# Varying a nanobody against a Dabb family protein

The target was a Dabb family protein from Bacteroidota, or possibly one domain of it.

Target sequence: MSIDLSKDGSSFVHHVFFYLKNPDNASAAEQLIDGLKKLTQVPTIQYYHIGLPAPTDRDVILGDYSISWLCLFKNLEEEEIYQSHPIHLKFIEECAHLWEKVEVFDSI

Starting nanobody: QLQLVESGGGLVQAGGSLRLSCTASGSTTTMGWFRQGPGKEREFVAVIRVLSGFTYYVDSVKGRFTISRDNAKNTLYLQMNSLKSEDTAVYYCAAIALNILVKFYWGKGTRVTVSS

The predicted pose of the binder on its target:
């Protein structure tokens, strides 16, 4: 089953790629995933996906991240609510020590 | 390393007003205030998004507290009106840095005491 984002009326995609300081440490990955599971409770999230790099290998594929966090929002305003939400602030406070960087792709 | 320098705490009578300030040493995406009252856990008070100006408040301060920011001075404010004894706490400035690390930073806190 595939998800068709356009059918839900959602028009804002927020996609985050986390690069862990210790990508081979299962405990670090589990901590980040557990934090993301709590983050799903932000009420403006329409859909989400927590993912790992897929086993694909074309030259254009960027597969060196640790964890992928994909969110759908109705619009830019609802993504701003997510960014300012106390649940999101707590996620950053508790989990940011786990990663060395993030890359964010927002699209409409 | 982002640094946050708070000021403006003090002793004030119930019903009074006080304005807290926090100056950040670098660029931020989000700034906010938290507080910790005697014997209590630190709790969220208010937050502002730097670019959009979007604000969010805990219910207990809505209508009494106003968060704002002076972009030119890179300074966050909390205007506290109609203060109550329950507002007595150490108030902490917090920020999320504008960089690829996306880290959360705390100030050292400023004490607010509301006397009856």
């Amino acid at each position: 089953m595939s998800i068709d984002l356009s059918k839900d009326g959602s028009s804002f995609v927020h996609h985050v790629f986390f690069y862990l300081k210790n990508p081979d440490n299962a405990s670090a990955a589990e901590q980040l995933i557990d934090g993301l599971k709590k983050l799903t409770q932000v009420p403006t999230i329409q859909y989400y996906h927590i993912g790992l790099p897929a086993p694909t290998d074309r030259d254009v594929i960027l597969g060196d991240y640790s964890i992928s966090w994909l969110c759908l929002f109705k619009n830019l305003e609802e993504e701003e609510i997510y960014q300012s939400h106390p649940i999101h602030l707590k996620f950053i406070e508790e989990c940011a020590h786990l990663w060395e960087k993030v890359e964010v792709f927002d699209s409409i | 390393q982002l640094q946050l320098v708070e000021s403006g705490g003090g002793l004030v009578q119930a019903g009074g007003s006080l304005r807290l300030s926090c100056t950040a040493s670098g660029s931020t995406t989000t700034m906010g205030w938290f507080r910790q009252g005697p014997g209590k856990e630190r709790e969220f008070v208010a937050v502002i998004r730097v670019l959009s100006g979007f604000t969010y408040y805990v219910d207990s301060v809505k209508g009494r507290f106003t968060i704002s920011r002076d972009n030119a001075k890179n300074t966050l404010y909390l205007q506290m009106n109609s203060l109550k004894s329950e507002d007595t706490a150490v108030y902490y400035c917090a920020a999320i840095a504008l960089n690829i690390l996306v880290k959360f930073y705390w100030g050292k806190g400023t004490r607010v005491t509301v006397s009856s």

The target's site combined a helical surface, carrying acidic E80 and E93 and nonpolar I81, P86, L89 and I92, with loop residue W99 and a strand from E100 to V102. Numbering is sequential along each chain and follows no antibody scheme. All structures and outcomes here came from computational prediction, not from measurement.

## The helical surface and the neighboring strand

The binder mutation I96F ranked far lower than the starting design. Isoleucine had rested against target I92, whereas with phenylalanine the nanobody could not be placed reliably. The ring may have been too bulky for that spot.

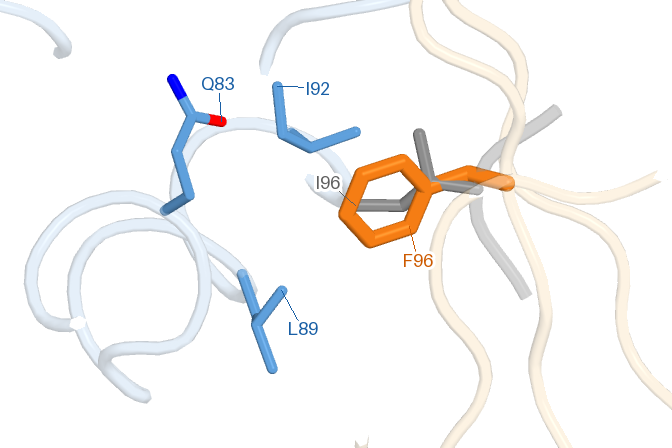
Binder mutation I96F, with the old side chain in gray, the new one in orange and target Q83, L89 and I92 in blue. Only one of the repeated predictions is pictured each time, with dashes for its possible hydrogen bonds; the description keeps to bonds found in a majority of the models.

I100P was predicted to be tolerated, ranking about level with the start. Binder position 100 lost its contact with target K101 and its backbone hydrogen bond to target V102, and binder L101 lost its bond to target W99. New contacts perhaps compensated: binder F34 met target L89, and binder V102 met target I92 and W99. The starting design was retained.

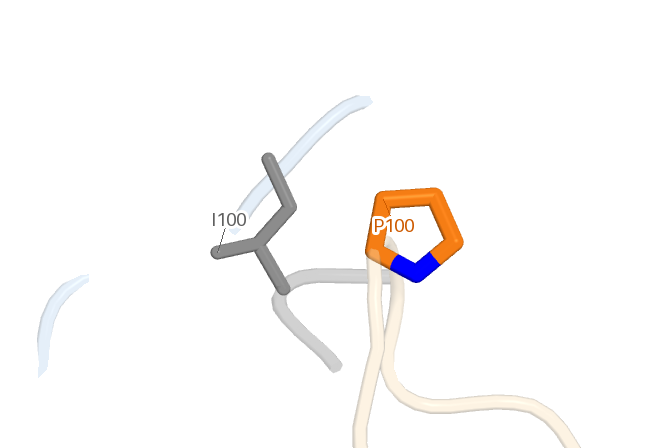
I100P, with the old binder laid onto the new pose and no target residue near enough to draw.

R49Y was predicted to be severely damaging. The binder's arginine had lain against target E80, Q83 and S84, forming a salt bridge with E80. Tyrosine offers no positive charge to pair with the glutamate, which may explain why no dependable pose emerged.

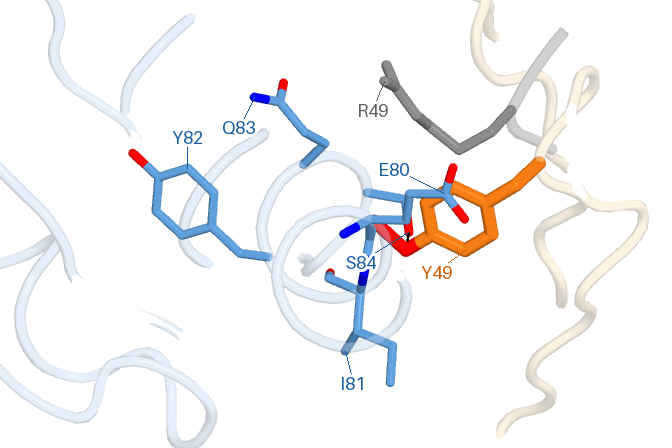
R49Y beside target residues E80 through S84.

F104R also ranked far worse than the start. Binder F104 had touched target I92 and E93, while the variant had no well-defined placement. Although arginine could in principle pair with E93, nonpolar packing seemed to matter more here.

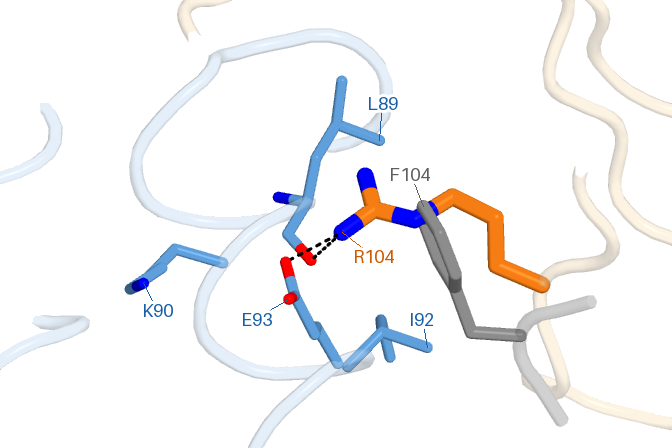
R replacing F at binder position 104, with target L89, K90, I92 and E93.

L101G ranked higher and became the best design so far. Glycine kept the backbone hydrogen bond to target W99, an interaction that needs no side chain. Elsewhere, binder F54 gained contact with target E80, and binder V102 with target I92. Removing the leucine may have let the nanobody settle a little differently.

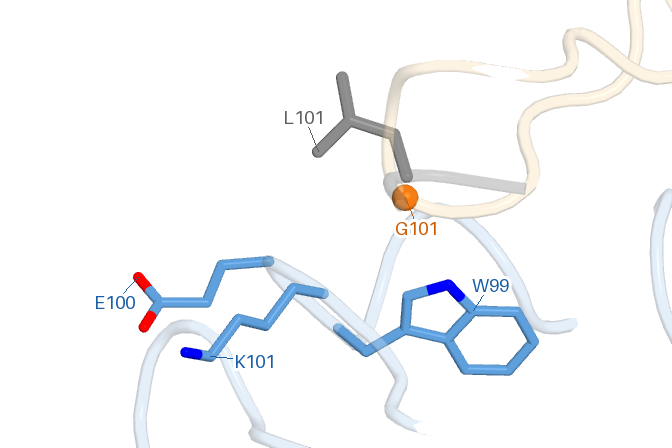
L101G near target W99, E100 and K101.

## Around target S84 and W99

Added to that design, Y56L was predicted to be advantageous and was carried forward. Tyrosine had leaned on target P86, whereas leucine only grazed S84, H85 and P86. Binder F104 meanwhile reached target L89, so the benefit may have come from a better fit elsewhere.

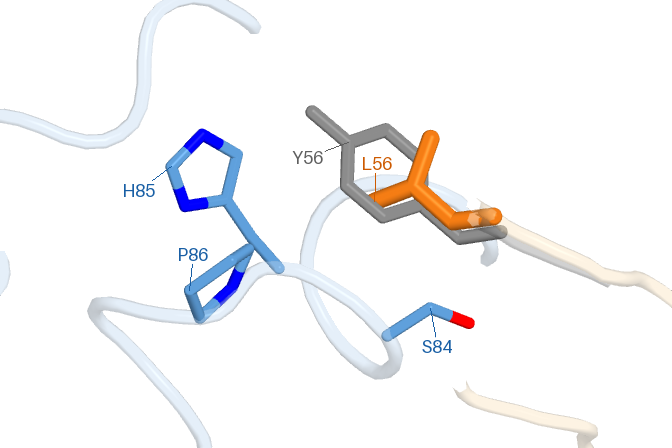
Y56L facing target S84, H85 and P86.

The pair F54K+G101W ranked far below the best design so far. Binder F54 had covered target E80, I81 and S84, and binder G101 had bonded to target W99, but the double variant gave no trustworthy complex. Losing the ring at 54, adding bulk at 101, or both could have been responsible.

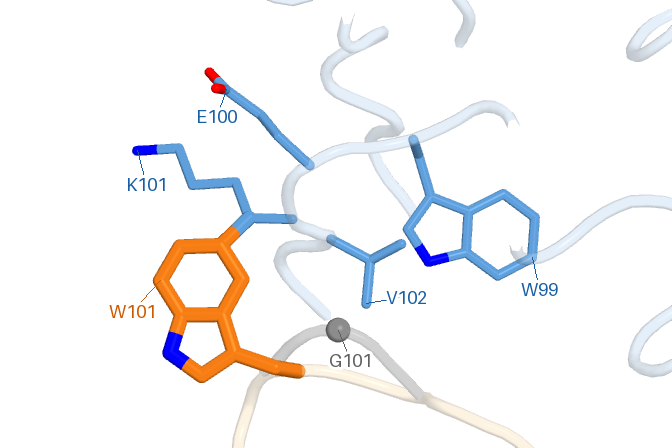
G101W with target W99, E100, K101 and V102.

L56Q left the ranking essentially unchanged, so leucine stayed. In place of leucine's glancing contacts, glutamine hydrogen-bonded to the backbone of target I81 and S84, and made a further bond and packing contact with S84. Polar groups must give up water to form such bonds, which may have cancelled the gain.

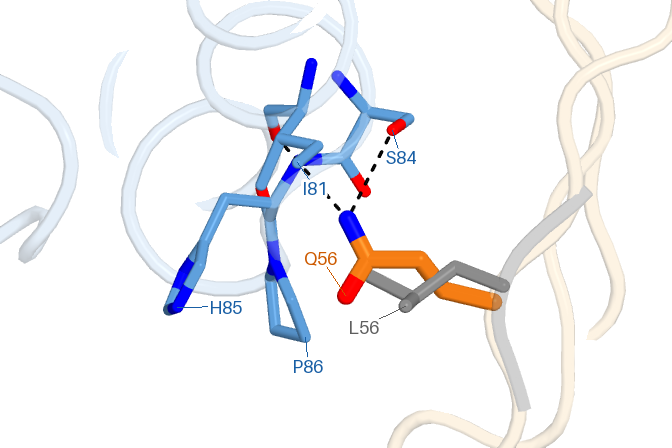
L56Q alongside target I81, S84, H85 and P86.

## The acidic residues and the patch between them

Together, R49L+K103W were predicted to be very harmful. They removed both binder R49's salt bridge to target E80 and the positive charge that binder K103 had held near target K21. Any relief of that repulsion was not enough to preserve a reliable pose. The lost salt bridge was a plausible cause, though neither mutation was tested alone.

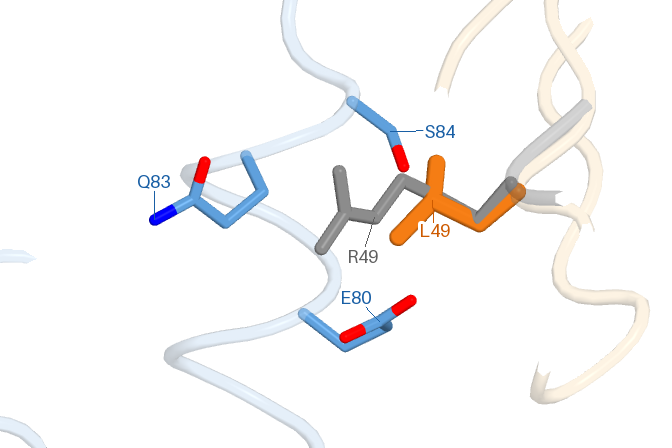
R49L with target E80, Q83 and S84, the variant laid onto the earlier design's pose.

F104Y ranked much lower than the best design so far. The binder's phenylalanine had sat against target L89, I92 and E93, and adding a single hydroxyl left the pose uncertain. That largely nonpolar patch may have offered the hydroxyl neither room nor a well-placed partner.

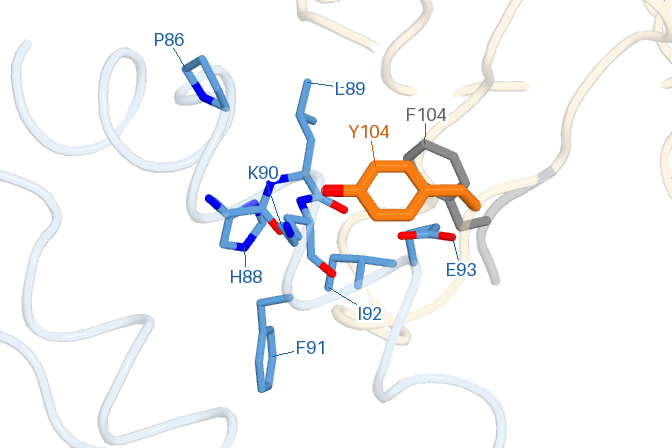
F104Y near target L89, I92, E93 and their neighbors, the variant laid onto the earlier design's pose.

## The binder's loops

I100P, now made alongside Y56L and L101G, was predicted to be helpful and was kept. Position 100 again gave up its contacts with target K101 and V102, while the backbone hydrogen bond to target W99 passed from binder G101 to binder V102. Proline restricts the backbone and perhaps suited the loop better next to glycine. The same mutation had been neutral in the starting design, so its value depended on the rest of the sequence.

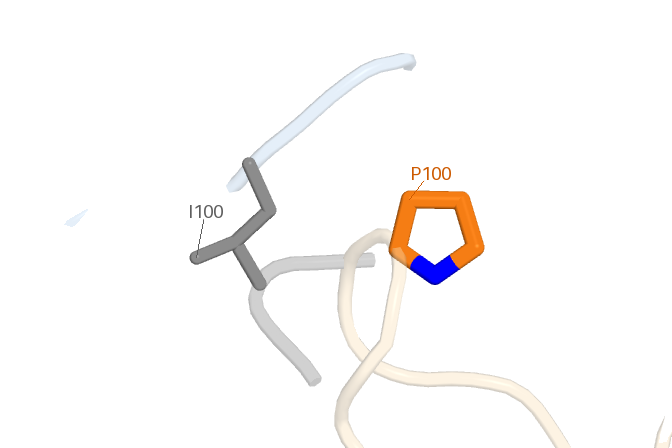
I100P, with the old binder superposed on the new pose and no target residue within drawing range.

L51I+L98N ranked better, and both mutations joined the best design so far. Neither binder position touched the target consistently, before or after. Binder R49 picked up packing against target E80, as seen in earlier designs, and the bond to target W99 returned from binder V102 to G101. These contacts did not clearly explain the gain, and neither mutation could be credited separately.

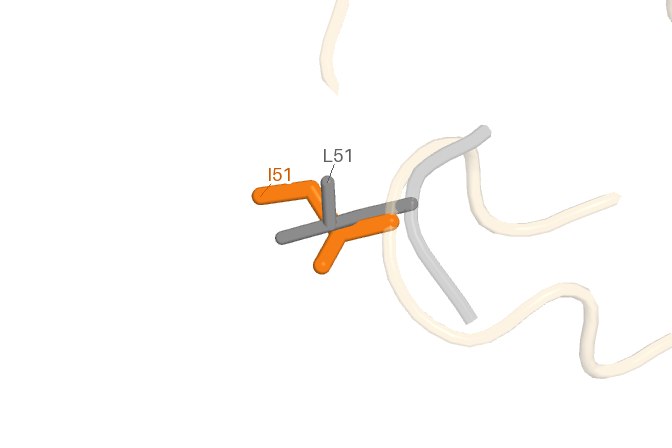
L51I, with no target residue close enough to appear.

## Contacts with target E80, W99 and L89

R49K was predicted to be strongly damaging. Lysine still touched target Q83 but lost arginine's packing and salt bridge with E80. Positive charge alone was apparently insufficient, and arginine's longer reach and flat guanidinium group probably mattered too.

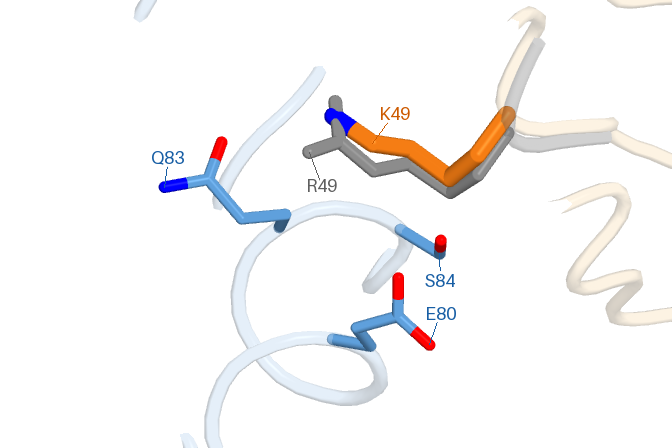
R49K next to target E80, Q83 and S84.

G101Y was predicted to be harmless but no better, and glycine remained. The backbone hydrogen bond to target W99 survived, and binder V102 gained contact with that tryptophan. Since a large ring was acceptable here, small size alone could not explain glycine's earlier advantage over leucine.

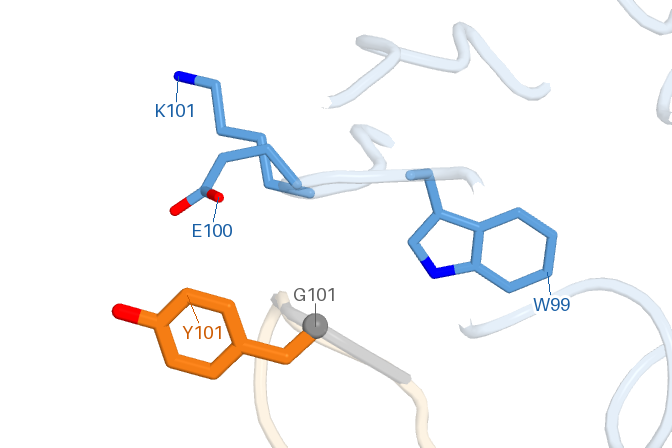
G101Y beside target W99, E100 and K101.

With R49E, the design ranked far worse. The mutation put a negative charge where arginine had paired with target E80, and no convincing pose remained. Repulsion between the two glutamates was a likely contributor.

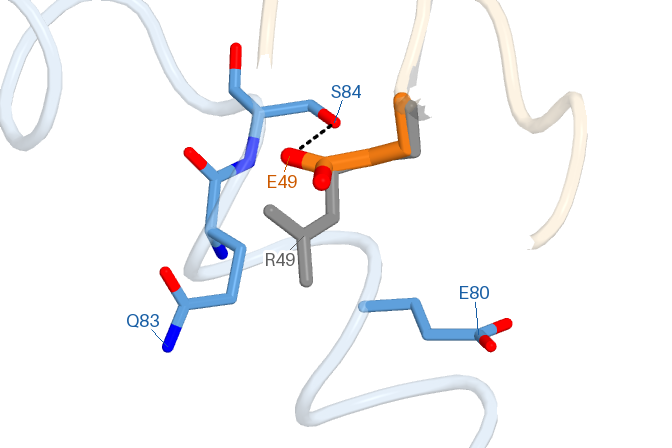
R49E with target E80, Q83 and S84.

F104I ranked lower than the best design so far. Isoleucine held on to target I92 and E93 but missed L89, which binder V47 also ceased to touch. A new salt bridge between binder R42 and target E93 did not make up the difference. The smaller nonpolar side chain seemed to do only part of the ring's job.

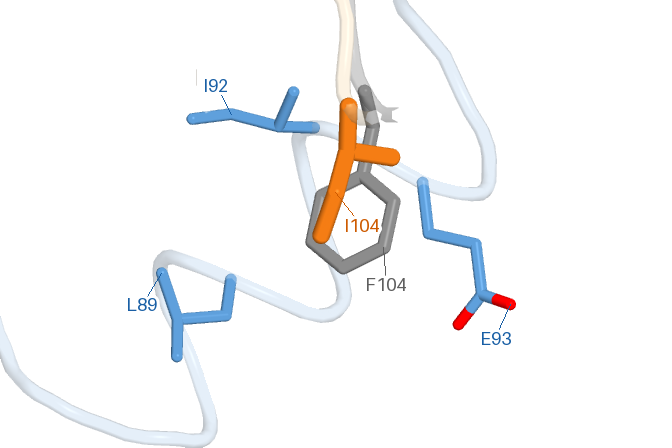
F104I opposite target L89, I92 and E93.

F104K was predicted to be highly harmful. Phenylalanine's contacts with target L89, I92 and E93 gave way to an unresolved placement. As with arginine, a flexible, charged side chain appeared ill suited to this patch, despite the nearby glutamate.

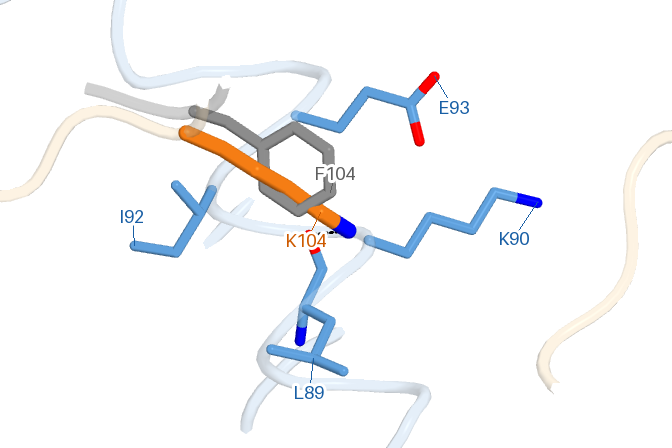
F104K near target L89, K90, I92 and E93.

## The interface as a whole

The best design overall carried L51I+Y56L+L98N+I100P+L101G. It ranked far higher than the start, and its interface was predicted with confidence. In this final model, binder P100 did form a backbone hydrogen bond with target V102, a contact that had not been steady when proline was introduced.

Final nanobody: QLQLVESGGGLVQAGGSLRLSCTASGSTTTMGWFRQGPGKEREFVAVIRVISGFTLYVDSVKGRFTISRDNAKNTLYLQMNSLKSEDTAVYYCAAIANNPGVKFYWGKGTRVTVSS

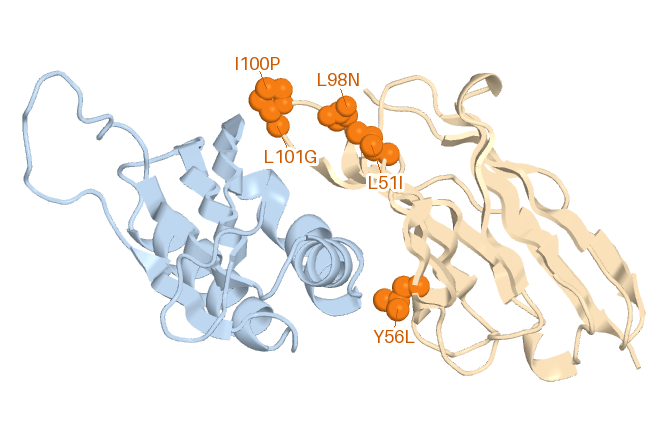
The final complex, with the target in pale blue, the binder in pale orange and side chains that differ from the start as orange spheres.

The predictions favored two anchors on the binder: arginine at 49, paired with target E80, and phenylalanine at 104, spanning target L89, I92 and E93. Around them, nonpolar binder residues F34, F44, V47, F54 and I96 covered the helical surface, while binder S52 and W106 hydrogen-bonded to target E80 and E93, respectively. Beside target W99 and the strand, the hydrogen bonds ran through the backbone, and the predictions favored proline at binder position 100 with glycine or tyrosine at 101. Leucine and glutamine served about equally at binder position 56, and I51 and N98 were favored as a pair.

The changes to avoid, by these predictions, were replacing binder R49, even with lysine, placing a charged, hydroxyl-bearing or smaller side chain at 104, enlarging I96 to phenylalanine, and combining lysine at 54 with tryptophan at 101.